Substitutions in a minibinder against a bacterial four helix bundle protein

The target is a four helix bundle protein from bacteria, possibly one domain of it: MYSLKWHKNLSEEKWFNRSRGQQVLMIANELNRAKNHIVTGRTDSVNECYERAFELTDLTSSDPKWRGKLKELRRFREVLAMQYTAEKKDIRMNTLLYIHLIRLSAEASRLLFPAKTIPK

The starting binder sequence: MRELFIEVIRKLFPGYKNEEYIEKEADELENAKTKEELYANILAVGFEIADELGESAENFIKKFEKIRKEID

Backbone model:
Amino acid sequence: MYSLKWHKNLSEEKWFNRSRGQQVLMIANELNRAKNHIVTGRTDSVNECYERAFELTDLTSSDPKWRGKLKELRRFREVLAMQYTAEKKDIRMNTLLYIHLIRLSAEASRLLFPAKTIPK
Amino acid sequence: MRELFIEVIRKLFPGYKNEEYIEKEADELENAKTKEELYANILAVGFEIADELGESAENFIKKFEKIRKEID
């Protein structure tokens, strides 16, 4: 399950050289893509997005930069797994996952929400 | 938003030649409804392209922020 099915050319060295904000933004974009596929009913595409997000989350959890927030990453992964295994994908849960992930990085939050506007 | 994504990527990376990658990532915005979704995709793809071209993430972010102000 956790072999790199989707990111075959991505190494730990390459991923760990990215800032926490870059890593968060890459994972979060898969959740945005998943949202659009939930809206269109493309469940296989939703699951592919979540599988890519799992791979990046697991790589990120191995990065020493996240040692102080590993509990938060593991919680994020746990909730993502619940959403992934659900037969009916809850778009509100997808949005919650996205917002909580972005909040783990001040850099990511600043780049996406520079006025600190709360979309929900 | 597909067309705007492509336009922005080309402005950010005018020498980047992998049109198939740009088009593939633009297709992910087919049903996107918000500027935030556009920016999230630009950031994710831009980090990948900058890494490929040897451009620093800091320089890419500066260029993105300038363009974001123009779109906003």

All structures and changes in binding described here are computed predictions, not measurements.

The first mutant, E48D, is predicted to bind about as well as the starting design. Glu48, on the binder's third helix, forms a salt bridge with the target's Arg18 and rests against its Met26. Aspartate, one methylene shorter, keeps the salt bridge but no longer reaches the methionine, which suggests that this bit of packing adds little. The starting sequence remains the working design.

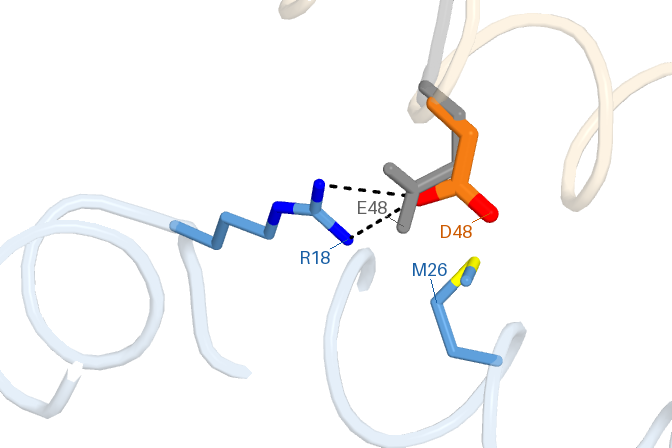
E48D with the target's Arg18 and Met26, showing the old side chain in gray, the new one in orange and target residues in blue. Dashes in these pictures mark polar contacts in a single prediction; the text counts only contacts that most of the models share.

The pair E25Q and E37D is predicted to bind better. On the binder's second helix, Gln25 turns a salt bridge with the target's Arg33 into a hydrogen bond. On the third helix, Asp37 preserves the salt bridge to the target's Lys35 and now also lies against its Asn32, with a backbone hydrogen bond to that residue. The binder's Glu28 picks up a hydrogen bond to the target's His37 as well. A closer fit along this polar stretch is a plausible reason for the gain, though neither substitution can be credited alone. Both are carried into the working design.

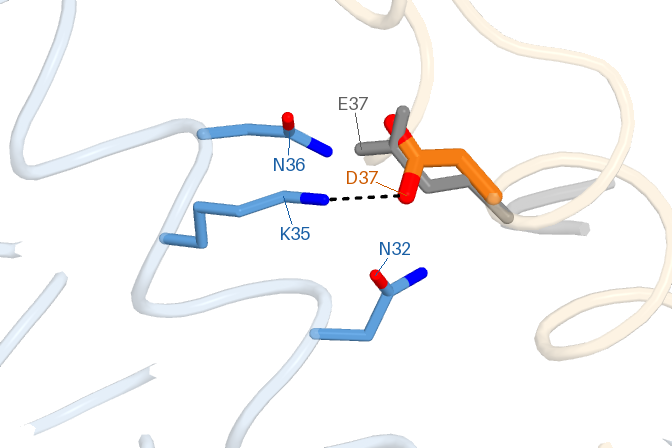
E37D beside the target's Asn32, Lys35 and Asn36.

Combining E28L with F47R is predicted to diminish binding sharply. The binder's Glu28 normally lies along the target's Arg33 and hydrogen bonds to its His37, while Phe47, on the binder's third helix, covers the target's Gln22, Leu25 and Met26. The mutant cannot be placed reliably on the target, so there are no new contacts to read. Leucine cannot make the hydrogen bond, and arginine brings a charge to a largely nonpolar patch, so either could be responsible. Neither is kept.

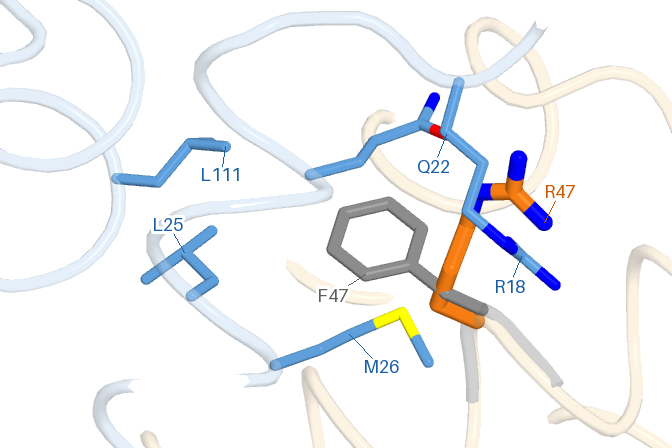
F47R, overlaid on the working design's pose, with the target's Gln22, Leu25 and Met26.

The mutant with L43V and F47N is predicted to bind far worse. In the working design, Leu43 sits one turn from Phe47 and fits against the target's Leu25, Leu111 and Leu112. No trustworthy complex emerges once both are changed. Valine is shorter than leucine, and asparagine is smaller and much more polar than phenylalanine, so the pair probably strips away hydrophobic surface that the third helix would otherwise bury. The working design stays as it is.

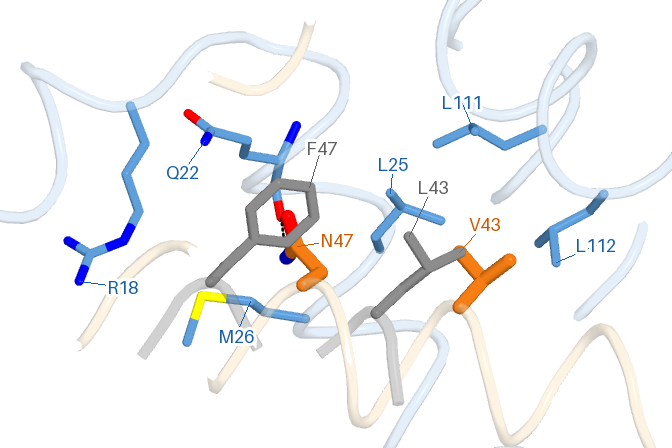
L43V and F47N facing the target's Gln22, Leu25, Met26, Leu111 and Leu112.

Q25A, on its own, is predicted to be very harmful. The binder's Gln25 hydrogen bonds to the target's Arg33, whereas alanine makes no lasting contact with the target. A hydrogen bond from the binder's Asn41 to the same arginine also disappears. The inference is that position 25 needs a side chain long and polar enough to meet the guanidinium group, and that it may help hold that group in position. Gln25 is retained.

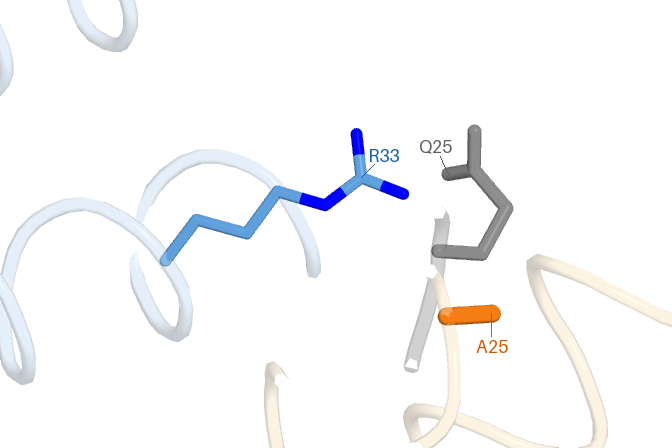
Q25A next to the target's Arg33.

The single substitution R68M is predicted to diminish binding greatly. Arg68 reaches from the binder's fourth helix to hydrogen bond with the backbone of the target's Leu111 and Leu112, and leans on its Pro114. Methionine has much of the length but no donor for backbone carbonyls, and it fails to settle on the target. The binder's Tyr39 now touches that proline, apparently without making up the loss. This points to the arginine's polar head as an important anchor, and the working design keeps it.

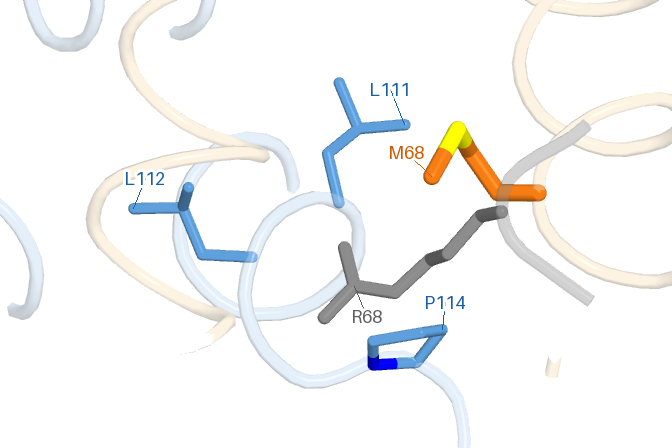
R68M with the target's Leu111, Leu112 and Pro114.

With E28H and L43A together, the design is predicted to bind much worse. Its position on the target is too uncertain to assign contacts. Alanine at binder position 43 would remove most of the side chain that meets the target's Leu25, Leu111 and Leu112. Histidine at binder position 28 would take away the negative charge beside the target's Arg33 and might disturb the hydrogen bond to its His37. The two effects cannot be separated, and the mutant is set aside.

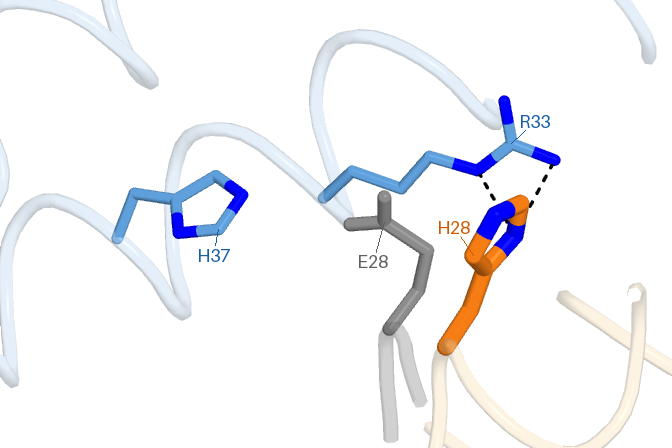
E28H alongside the target's Arg33 and His37.

Q25S paired with D37E is predicted to bind worse. The binder's Ser25, though polar, seems too short to hold the target's Arg33. Glu37, a return to the binder's starting residue, keeps the salt bridge with the target's Lys35 but gives up the contacts with its Asn32. Elsewhere, the binder's Glu28, Asn41 and Asp51 lose their links to the target's His37, Arg33 and Arg18, respectively. The polar network appears to loosen broadly, and neither substitution is adopted.

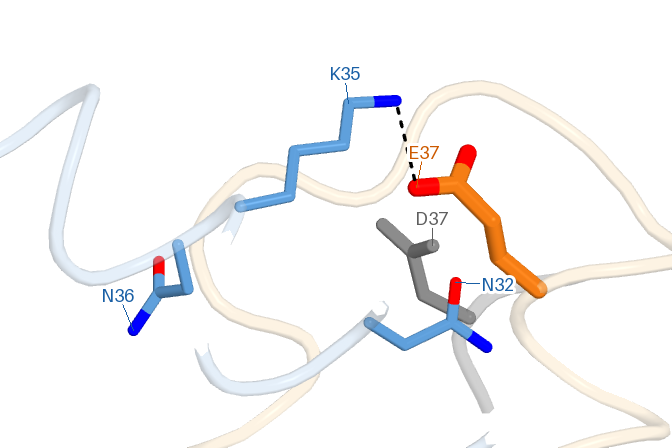
D37E near the target's Asn32, Lys35 and Asn36.

The combination of I61Y and R68K is predicted to be strongly harmful. Both positions are on the binder's fourth helix, where Ile61 touches the target's Leu111 and Arg68 bonds to the target backbone at that leucine and the next. The prediction gives no dependable arrangement for this mutant. Tyrosine may be too bulky for the isoleucine's place, and lysine keeps the charge without arginine's broad array of hydrogen bond donors, but both explanations are conjecture. The working design is unchanged.

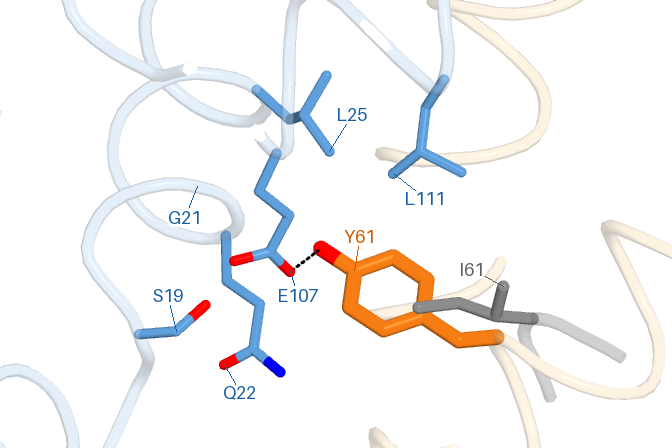
I61Y among the target's Gln22, Leu25, Glu107 and Leu111.

Introducing E28K and N31H is predicted to diminish binding severely. Asn31, in a binder loop, ordinarily rests on the target's Thr40, and the binder's Glu28 sits by the target's Arg33 and His37. With no reliable bound structure for the mutant, only general chemistry is left to go on. Lysine would put a positive charge next to that arginine, making repulsion a reasonable suspect, although the larger histidine in the loop could also contribute. Both are dropped.

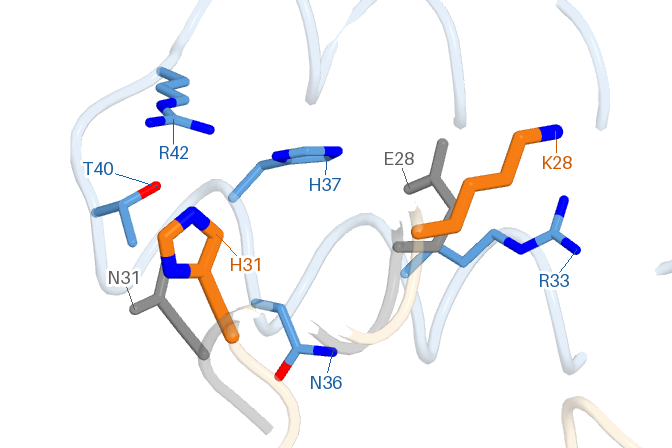
E28K and N31H with the target's Arg33, Asn36, His37, Thr40 and Arg42.

The mutant carrying Q25S and R68K is predicted to bind far worse. The binder's Ser25 again has no stable partner on the target. Its Lys68 only grazes the target's Leu111, without the backbone hydrogen bonds or the proline contact that arginine makes. The binder's Phe64 comes to lie against that leucine, but this does not appear to compensate. Although the penalty cannot be divided between the substitutions, the contacts suggest that positive charge alone does not reproduce what Arg68 does. Neither goes forward.

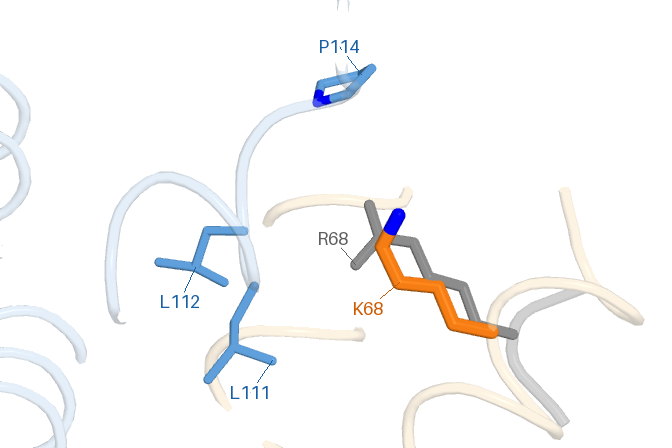
R68K beside the target's Leu111, Leu112 and Pro114.

A40V is predicted to boost binding greatly. Ala40, on the binder's third helix, only brushes the target's Asn29, Asn32, Tyr98 and Leu112. Valine's extra methyl groups bring it snugly against both asparagines and the leucine. The binder's Glu36 also regains the hydrogen bond and packing with the target's Tyr98 seen in the starting design, while the binder's Asp37 gives up its packing against the target's Asn32. The likely explanation is that valine fills an underpacked space in the middle of the interface. It joins Gln25 and Asp37 in the working design.

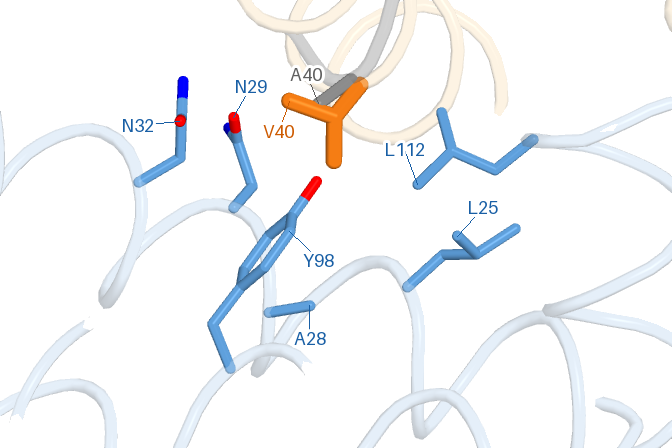
A40V surrounded by the target's Leu25, Ala28, Asn29, Asn32, Tyr98 and Leu112.

Together, A44V and R68N are predicted to be very harmful. The binder's Ala44 already fits against the target's Met26 and Asn29, so valine here may crowd a space that is full. Asparagine at binder position 68 is probably too short to reach the target backbone at Leu111 and Leu112. The mutant has no convincing placement to confirm either idea, and since replacing Arg68 is costly by itself in R68M, the result says little about Val44 alone. The working design takes neither.

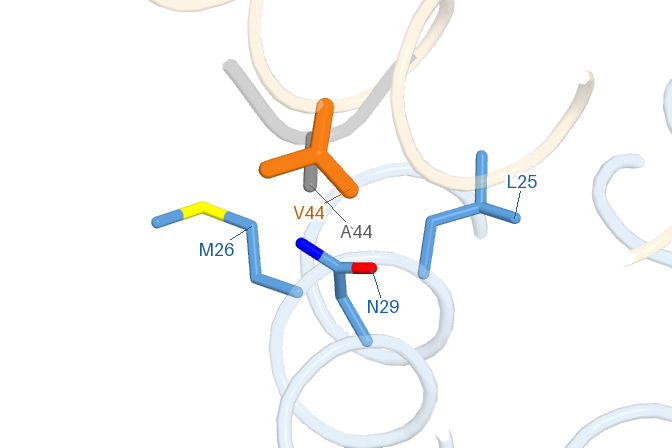
A44V opposite the target's Leu25, Met26 and Asn29.

A design with I61L and R68F is predicted to bind much worse. How it would sit on the target is unresolved. Leucine is a conservative replacement for the binder's Ile61, though its different branching could alter the fit against the target's Leu111. Phenylalanine might seem suited to the target's nearby leucines and proline, but its ring cannot supply arginine's hydrogen bonds to the backbone. That loss would agree with the other substitutions at binder position 68. This pair is also discarded.

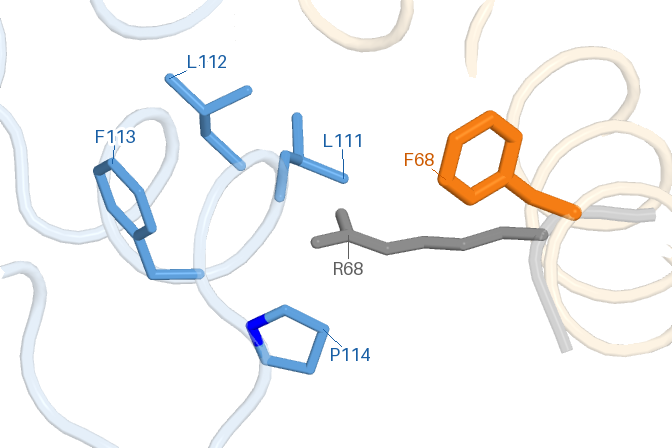
R68F, overlaid on the working design's pose, with the target's Leu111, Leu112, Phe113 and Pro114.

The double substitution Q25Y and E28Y is predicted to diminish binding markedly. The binder's Tyr25 merely skims the target's Asn29 and Arg33, losing the glutamine's hydrogen bond. Its Tyr28 lies against that arginine and hydrogen bonds to it, but no longer bonds to the target's His37. The binder's Asn41 lets go of the arginine too, while its Leu43 gains contact with the target's Leu112. The rings seem a poorer match for this polar patch than the flexible amide and acid, which stay in the working design.

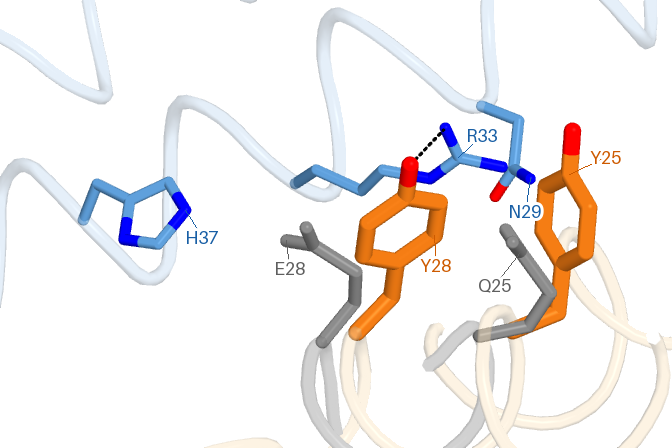
Q25Y and E28Y with the target's Asn29, Arg33 and His37.

D37Q is predicted to be harmless, leaving binding about the same. The binder's Asp37 has a hydrogen bond to the target's Asn32 and a salt bridge to its Lys35. Glutamine forfeits the salt bridge but lies against the target's Asn32 and hydrogen bonds to both it and the neighboring Asn36. The binder's Glu28 adds a backbone hydrogen bond to that same Asn36, and the binder's Asn41 exchanges its bond to the target's Arg33 for packing against the target's Asn29. Gains and losses appear to cancel, so neither lost contact looks indispensable. The working design keeps Asp37.

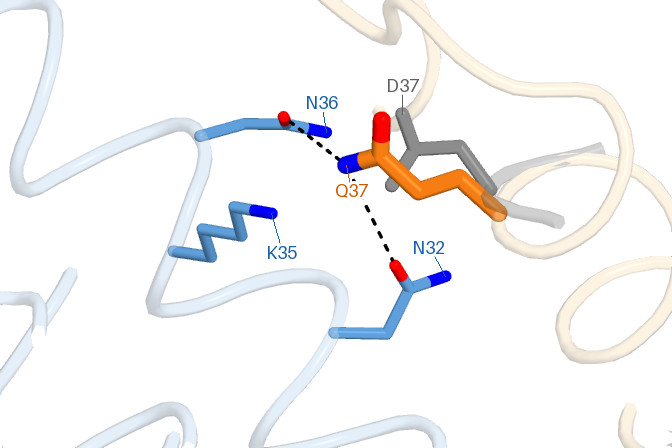
D37Q next to the target's Asn32, Lys35 and Asn36.

The best design overall carries E25Q, E37D and A40V. It is predicted to bind far better than the starting design, and its interface is modelled with confidence.

Its sequence: MRELFIEVIRKLFPGYKNEEYIEKQADELENAKTKEDLYVNILAVGFEIADELGESAENFIKKFEKIRKEID

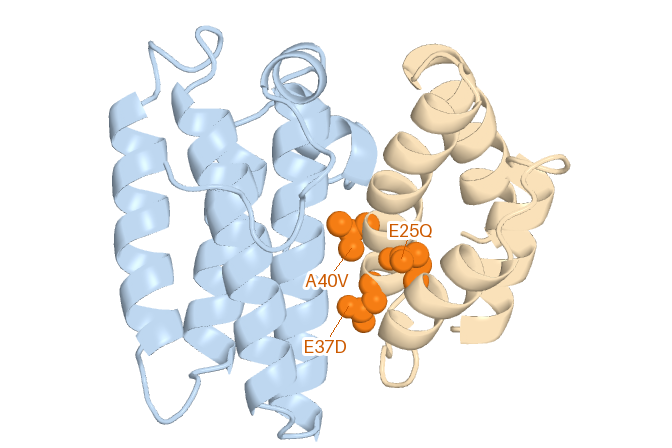
The whole final complex, with the target in pale blue, the binder in pale orange and the side chains from E25Q, E37D and A40V as orange spheres.

For this target, the predictions favor a closely packed third helix with polar anchors on either side. At binder position 40 they prefer valine to alanine against the target's Asn29, Asn32 and Leu112, the clearest gain from one substitution. The binder's Leu43, Ala44, Phe47 and Ile61 cover the surface around the target's Leu25, Met26 and Leu111. They seem best kept nonpolar and at their present sizes, although each is changed only in paired substitutions.

Among the binder's polar residues, the predictions favor arginine at 68 for the target backbone at Leu111 and Leu112, a long hydrogen bonding side chain such as glutamine at 25 for the target's Arg33, and probably glutamate at 28 beside the target's Arg33 and His37. There is more freedom at binder position 37, which accepts aspartate or glutamine, and at 48, which accepts either acid. The changes to avoid, by these predictions, are replacing the binder's Arg68, shortening its Gln25, putting aromatic rings or positive charge beside the target's Arg33, and making the binder's Leu43 and Phe47 smaller or more polar.